Designing an antibody Fv against a Rieske domain protein

The site on this Rieske 2Fe-2S domain-containing protein from Pseudomonadota is crowded with aspartates and glutamates, with a tryptophan and a small hydrophobic patch among them. An antibody has to cover those nonpolar surfaces while compensating the nearby carboxylates for any water they lose. All structures and changes in binding described here are computed predictions, and none has been checked by experiment.

The target sequence: MLEKICSVDDVWEGEFVEFSLTDFDVLIVHADDGSFHAFESKCPHQDQTLGDASFEGNILTCPAHLWQFDVLTGKGVNPTGCKLKGFSCVVKDDEVYVDTDVLIEIG

The starting Fv: VH: QVQLVQSGAEVKKPGASVKVSCKAFGYKLNNNSIHWVRQAPGQGLEWVGWIKINNGETNYAQKFQGRVTMTRDTSISTAYMELSRLRSDDTAVYYCARLGQKYKLLRIWGQGTMVTVSS VL: DIQMTQSPSSVSASVGDRVTIACRASESISDKLNWYQQRPGKAPQLLIYAADKRPSGVPSRFSGSGSGTDFTLTINSLQPEDFATYYCQQSYSNRFTFGGGTKLEIK

Here is the predicted structure of the unmutated complex.
Amino acid sequence: MLEKICSVDDVWEGEFVEFSLTDFDVLIVHADDGSFHAFESKCPHQDQTLGDASFEGNILTCPAHLWQFDVLTGKGVNPTGCKLKGFSCVVKDDEVYVDTDVLIEIG
Amino acid sequence: QVQLVQSGAEVKKPGASVKVSCKAFGYKLNNNSIHWVRQAPGQGLEWVGWIKINNGETNYAQKFQGRVTMTRDTSISTAYMELSRLRSDDTAVYYCARLGQKYKLLRIWGQGTMVTVSS
Amino acid sequence: DIQMTQSPSSVSASVGDRVTIACRASESISDKLNWYQQRPGKAPQLLIYAADKRPSGVPSRFSGSGSGTDFTLTINSLQPEDFATYYCQQSYSNRFTFGGGTKLEIK
Repeated sequence: MLEKICSVDDVWEGEFVEFSLTDFDVLIVHADDGSFHAFESKCPHQDQTLGDASFEGNILTCPAHLWQFDVLTGKGVNPTGCKLKGFSCVVKDDEVYVDTDVLIEIG
Repeated sequence: QVQLVQSGAEVKKPGASVKVSCKAFGYKLNNNSIHWVRQAPGQGLEWVGWIKINNGETNYAQKFQGRVTMTRDTSISTAYMELSRLRSDDTAVYYCARLGQKYKLLRIWGQGTMVTVSS
Repeated sequence: DIQMTQSPSSVSASVGDRVTIACRASESISDKLNWYQQRPGKAPQLLIYAADKRPSGVPSRFSGSGSGTDFTLTINSLQPEDFATYYCQQSYSNRFTFGGGTKLEIK
């Protein structure tokens, strides 16, 4: 079921914001192409939050070991064998919704 | 919604200190900087300094060096500004504002905290 | 630190007028100049960034121009809600500075 997380203006293009949900934290990412994406705020490398990640050019970089992910696909760029846990994310009436029960298949 | 909520108004005597809090609601303060800006009654905006939330690094305007201390508690998404050795010309509204990651802009501002310094 | 000089300090104008506010930096700041609007009793709100860019939700009657040291905010067809004080601010340095403000009064 969809849950309203924020408004589109809460997350500007090229930025992300971390939100606390009941069971885990989610990143809402506003990519350079204007699309919105939702990922669990957890680096797949280890139990590291992504809330302190850097973000430039649609590349999310984990602060611990500098693992890099393409937010358009959720796939690792360096190293290539990793992936984020993504969720269904939709924009309706300038609000951003996420369904944490609907995982996005990544590679 | 994303917002910053500041502590309530304070009345202080000269020589005292004041500590203002700035708490993020609706999201987590992580790799952002919180800036502090003050405004004396009828006057313009004056930058006080910033703190990086993730590591505690600070940078203060020269005017406040030695009198201001900025801290944070990431577990409760809260930043603090403490100003010591208060004098009457420190009477002002003190704002916190969040710095954006890419654009480096102060988009989200707290409601302001009035600090009055009088004998 | 970079000083920002704003003029005029106040201006009185009628609804429908065109108003221009100037801001000068003590050294080149490229396009790293932002404008804020502050209505009485409220926190400042971002109006223009990167000299000439308008955030979503800011009316098109507001425009900014300039680069280097000289910058201008223009309000076309002034409206009653534009009664406020306007501040320029440089973000070229990580030690921000503001202009002295321009109070816009509606006749």

Residues are numbered sequentially along each chain. At the start, target W12 is surrounded by heavy-chain Y103, L105 and R107 and light-chain L46, Y49 and P55. CDR-H1 runs along the target strand bearing V17, E18 and F19, while CDR-H3 gathers around target E15. Each round is compared with the parent sequence, the best design up to that point.

In round 1, heavy-chain N30F/R107K is likely a large setback. In the parent, N30 of CDR-H1 rests on target G51, and R107 of CDR-H3 lies against target W12 while forming a salt bridge with E15. The variant cannot be placed reliably on the target, so there are no new contacts to explain the loss or divide the blame.

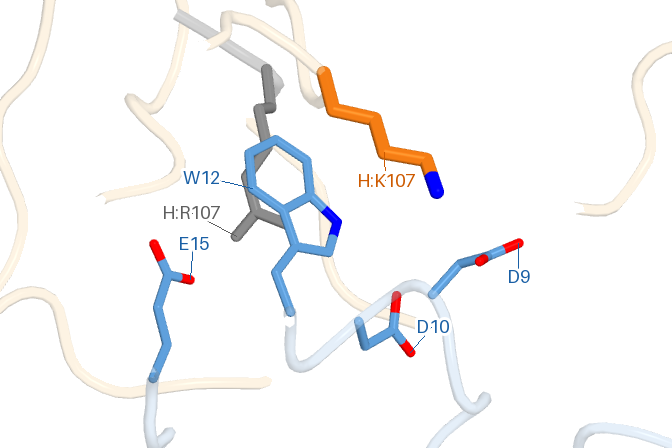
Heavy-chain R107K is shown near target D9, D10, W12 and E15, with the old side chain gray, the new one orange and target residues blue. Each close-up shows one of several predicted models, with close polar atoms joined by dashes; the text follows the consensus of the predictions, so the two can differ.

Round 2 examines heavy-chain L105V, and the predicted result is parity with the parent sequence. The shorter valine in CDR-H3 still reaches target W12. Heavy-chain Y103 loses touch with that ring while heavy-chain K28 gains a salt bridge to target E18, perhaps an even trade. The leucine stays.

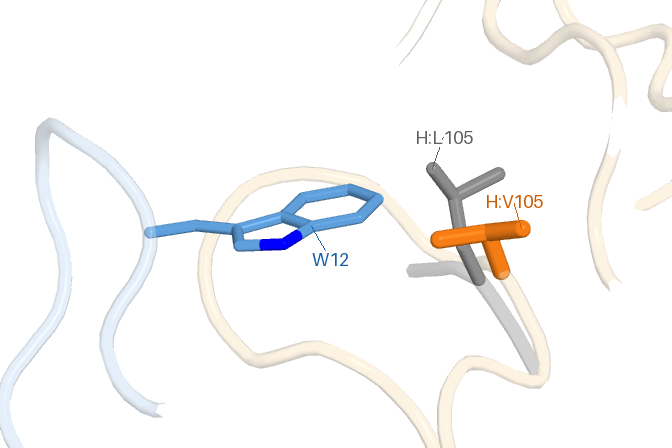
Heavy-chain L105V is shown beside target W12.

With heavy-chain G100Y and light-chain S56R, the round 3 binder is expected to outbind the parent sequence. In CDR-H3, a glycine that only grazes target E15 becomes a tyrosine that lies against W12, E13 and E15 and hydrogen-bonds to the E13 backbone. In CDR-L2, a serine at the fringe of target D9 becomes an arginine that forms salt bridges with D9 and D94. Heavy-chain R98 and K102 also pair with target E15 and E13, respectively, although heavy-chain Q101 lets go of E15. Added packing or better charge pairing could account for the gain, and both substitutions are carried forward.

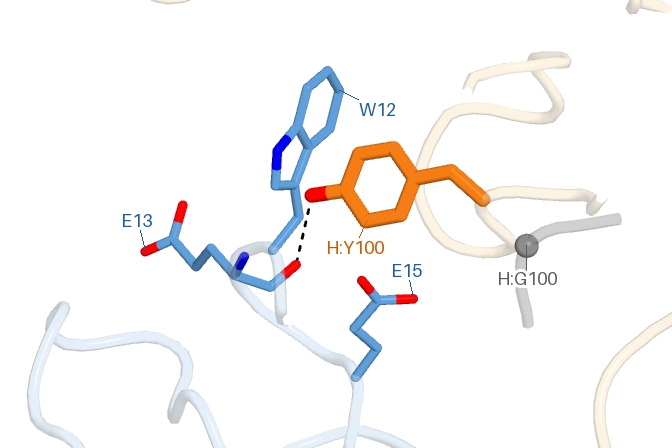
Heavy-chain G100Y is shown with target W12, E13 and E15.

In round 4, heavy-chain K102S/R107V is likely a setback. Serine at 102 exchanges salt bridges with target E13 and D32 for hydrogen bonds along E13 to E15. Valine at 107 still touches target W12 but gives up the salt bridge to E15 and a hydrogen bond to the D9 backbone. Stripping positive charge from CDR-H3 probably costs more than the new contacts return, and the pair is dropped.

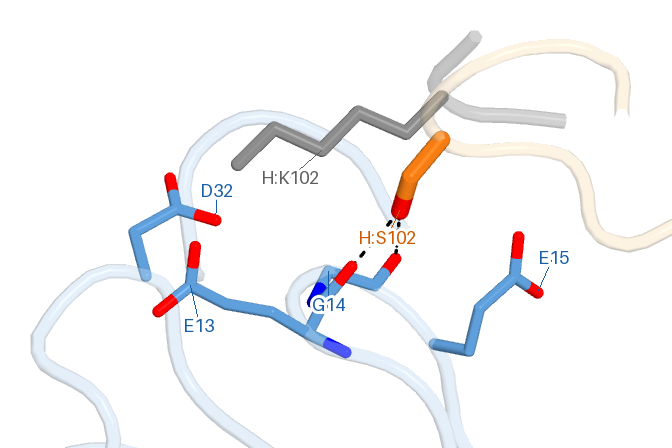
Heavy-chain K102S is shown with target E13, G14, E15 and D32.

Round 5 tests heavy-chain N30D/N54D, and the computed result is a loss relative to the parent sequence. N30 hydrogen-bonds to target E18, whereas aspartate puts a negative charge beside that carboxylate. Position 54, in CDR-H2, touches target D52 before and after. Since the side chains hardly change shape, repulsion is the natural inference, though either substitution could be responsible.

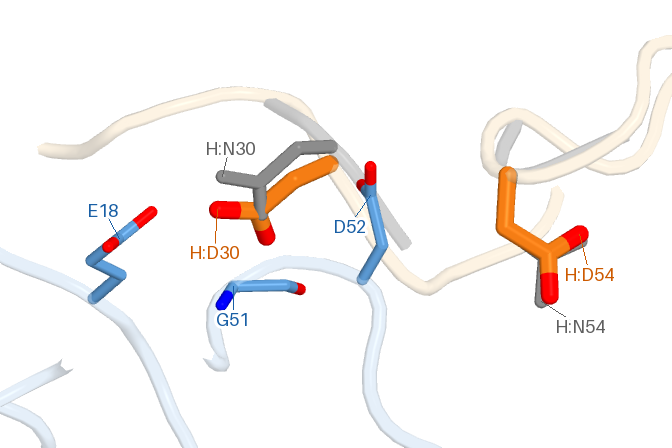
Heavy-chain N30D/N54D is shown with target E18, G51 and D52.

With heavy-chain R98N in round 6, the binder is predicted to underperform the parent sequence. The arginine, at the base of CDR-H3, forms a salt bridge with target E15, while the short, neutral asparagine makes no lasting contact. This substitution comes alone, so the loss belongs to position 98 and probably reflects the missing charge pair.

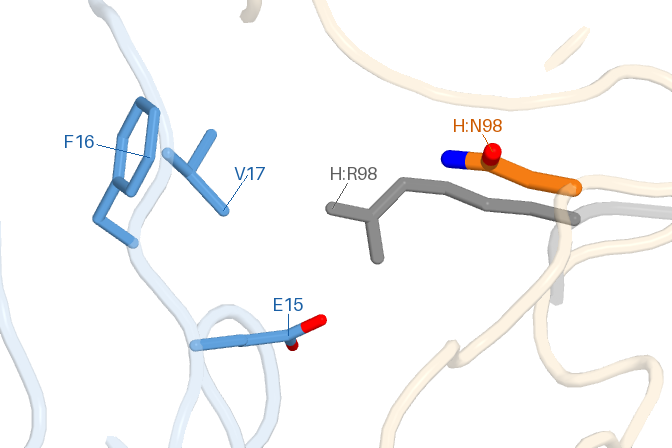
Heavy-chain R98N is shown with target E15, F16 and V17.

In round 7, heavy-chain Y27W is likely an improvement. Both aromatic side chains sit on target V17 and F19, so this CDR-H1 position keeps its partners, but the broader indole plausibly covers the hydrophobic patch more fully. Light-chain P55 also settles against target W12. W27 joins the parent sequence.

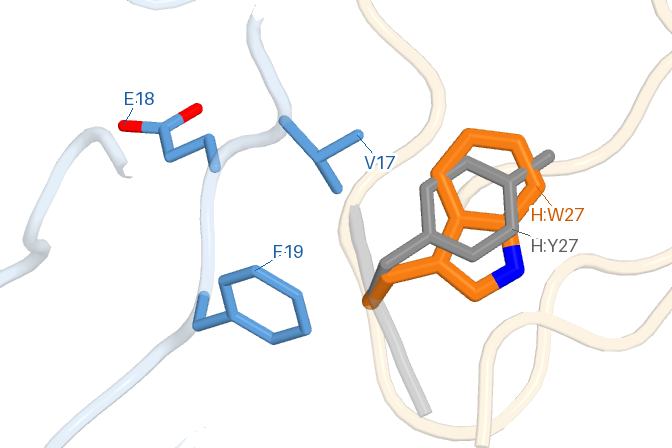
Heavy-chain Y27W is shown with target V17, E18 and F19.

Round 8 combines heavy-chain K28H with light-chain P55F, and predicted binding falls below that of the parent sequence. Histidine preserves the backbone pairing with target E18 and adds hydrogen bonds to E18 and S20, but the lysine's salt bridge to D25 disappears. In CDR-L2, phenylalanine contacts target W12 as the proline does. The missing salt bridge is a reasonable suspect, although the bulkier ring may contribute.

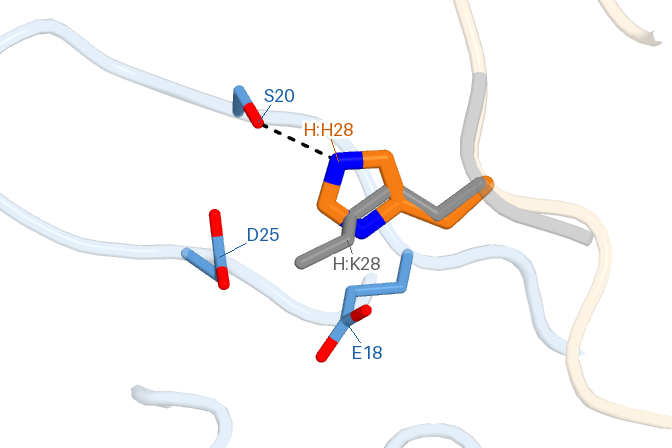
Heavy-chain K28H is shown with target E18, S20 and D25.

Carrying heavy-chain K28E, the round 9 binder is expected to fall far short of the parent sequence. Again the backbone pairing with target E18 survives, a hydrogen bond to S20 appears, and the salt bridge to D25 is lost. This time the substitution is alone, and it places a carboxylate near acidic target residues. Together with the histidine result, it suggests that positive charge matters at 28 and that extra hydrogen bonds do not replace it.

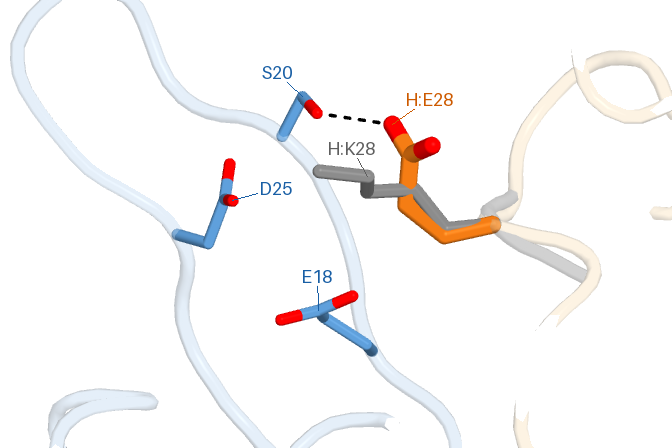
Heavy-chain K28E is shown with target E18, S20 and D25.

In round 10, heavy-chain N30W with light-chain R56K is likely a large setback. Tryptophan retains a hydrogen bond to target E18 and extends from G51 onto D52, while neighboring heavy-chain N31 loses its packing against D52. The light-chain lysine keeps the salt bridge to target D94 but misses D9, perhaps because its amine cannot span what a guanidinium group can. Crowding in CDR-H1 and poorer charge pairing in CDR-L2 are both plausible causes.

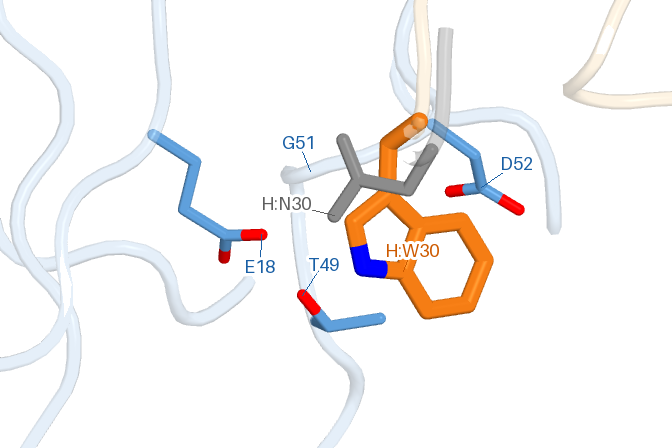
Heavy-chain N30W is shown with target E18, T49, G51 and D52.

Round 11 examines heavy-chain Y100W, and the modelled result is a loss against the parent sequence. Tryptophan reproduces the tyrosine's contacts with target W12, E15 and the E13 backbone, so the local contacts do not explain it. Elsewhere some interactions form and others break, including hydrogen bonds from heavy-chain V2 to target D10 and heavy-chain R107 to target D9. The larger ring may disturb how the Fv sits.

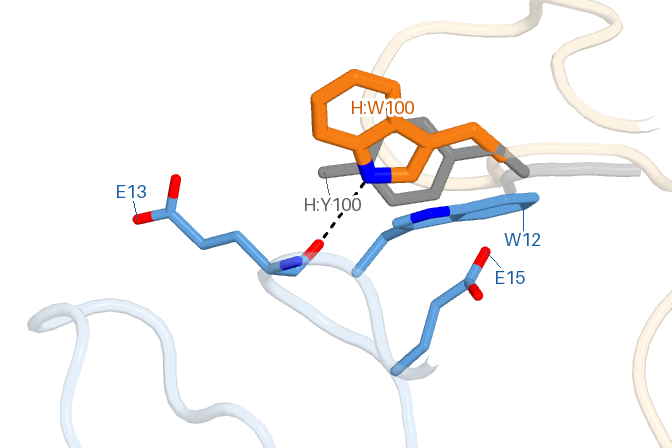
Heavy-chain Y100W is shown with target W12, E13 and E15.

With heavy-chain N54Y in round 12, the binder is predicted to outbind the parent sequence. The asparagine now only brushes target D52, whereas tyrosine lies against both D52 and P63. Aromatic rings stack well on proline, and this one adds surface without adding negative charge. New backbone hydrogen bonds, from heavy-chain G26 to target S20 and heavy-chain N31 to target G51, may also help. Y54 is carried forward.

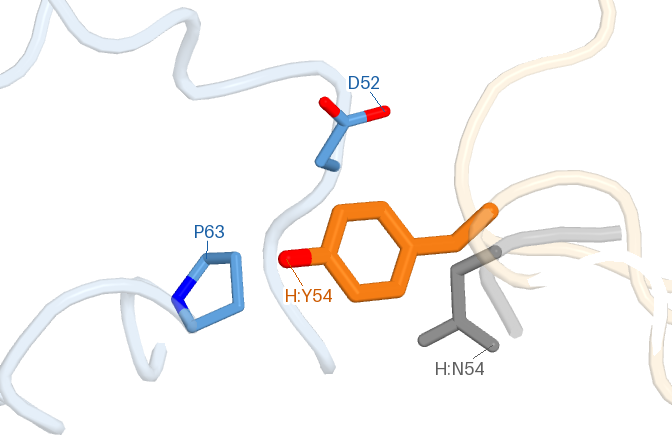
Heavy-chain N54Y is shown with target D52 and P63.

In round 13, heavy-chain R98Y/L99I is likely a setback. The arginine holds target E15 in a salt bridge and hydrogen-bonds to the F16 backbone, while tyrosine scarcely reaches either. Position 99 has little contact with the target as leucine or isoleucine. Loss of the arginine is the probable cause, in keeping with R98N.

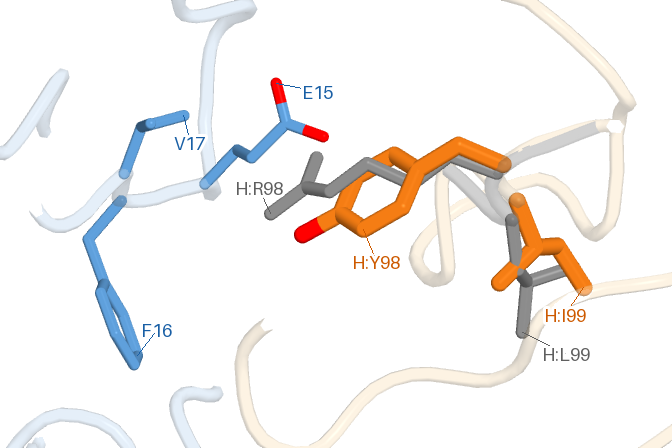
Heavy-chain R98Y/L99I is shown with target E15, F16 and V17.

Round 14 tests light-chain K32Y, and computed binding is about level with the parent sequence. Neither side chain at this CDR-L1 position makes a lasting contact with the target, which presumably explains why this positive charge can be spared. The substitution is not kept.

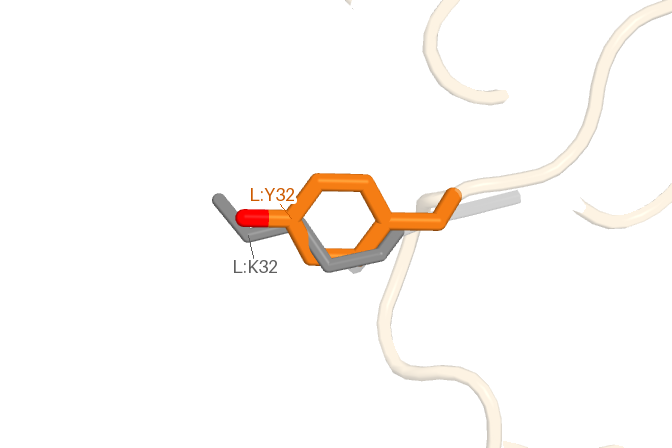
Light-chain K32Y is shown, with no target residue close enough to be drawn.

With heavy-chain Y100G in round 15, the binder is expected to track the parent sequence closely. Restoring glycine removes the ring's contacts with target W12 and E13, and heavy-chain R98 loses its salt bridge to E15. In apparent compensation, heavy-chain Q101 hydrogen-bonds to target E15 and F16, and heavy-chain K102 touches target G14. This hints that light-chain S56R supplies much of the round 3 gain, though the background has since changed. Y100 stays.

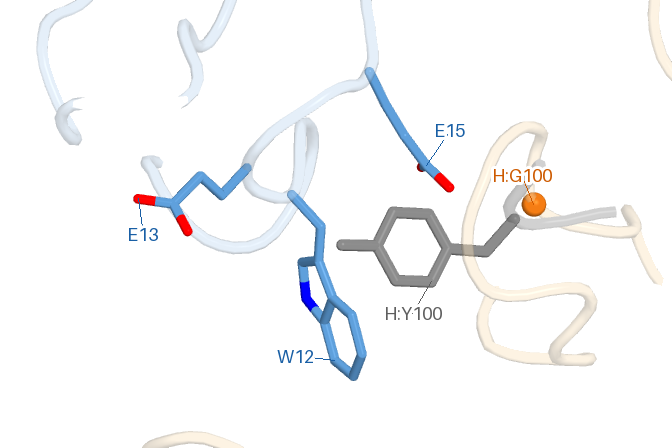
Heavy-chain Y100G is shown with target W12, E13 and E15.

The best design is the one from round 12, carrying heavy-chain Y27W/N54Y/G100Y and light-chain S56R. It is predicted to bind far better than the start, with moderate confidence in the modelled interface.

Its sequence: VH: QVQLVQSGAEVKKPGASVKVSCKAFGWKLNNNSIHWVRQAPGQGLEWVGWIKIYNGETNYAQKFQGRVTMTRDTSISTAYMELSRLRSDDTAVYYCARLYQKYKLLRIWGQGTMVTVSS VL: DIQMTQSPSSVSASVGDRVTIACRASESISDKLNWYQQRPGKAPQLLIYAADKRPRGVPSRFSGSGSGTDFTLTINSLQPEDFATYYCQQSYSNRFTFGGGTKLEIK

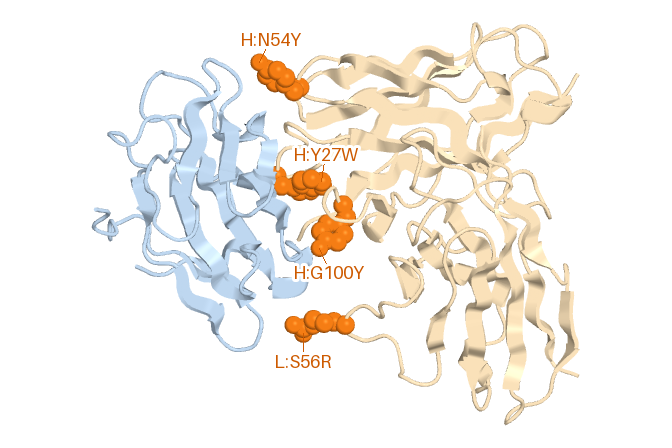
The whole final complex is shown with the target pale blue, the binder pale orange and the side chains that differ from the start as orange spheres.

For this target, the predictions favor long, positively charged side chains placed where they reach a carboxylate. The firmest cases are heavy-chain K28 facing target D25 and heavy-chain R98 facing E15. Light-chain R56 at target D9 and D94, heavy-chain K102 at E13 and D32, and heavy-chain R107 at E15 fit the pattern, though none is varied alone. Aromatic rings are favored in particular places: tryptophan at heavy-chain 27 over target V17 and F19, and tyrosine at heavy-chain 54 against target D52 and P63. Around target W12, more bulk shows no clear benefit, since heavy-chain 105 accepts leucine or valine, and heavy-chain 100 accepts glycine or tyrosine but fares worse with tryptophan. Heavy-chain 30 is safest left as asparagine, although every replacement comes with a second substitution. The predictions disfavor adding acidic side chains beside the target's own, or replacing a salt-bridging lysine or arginine with a neutral residue, even one that makes new hydrogen bonds.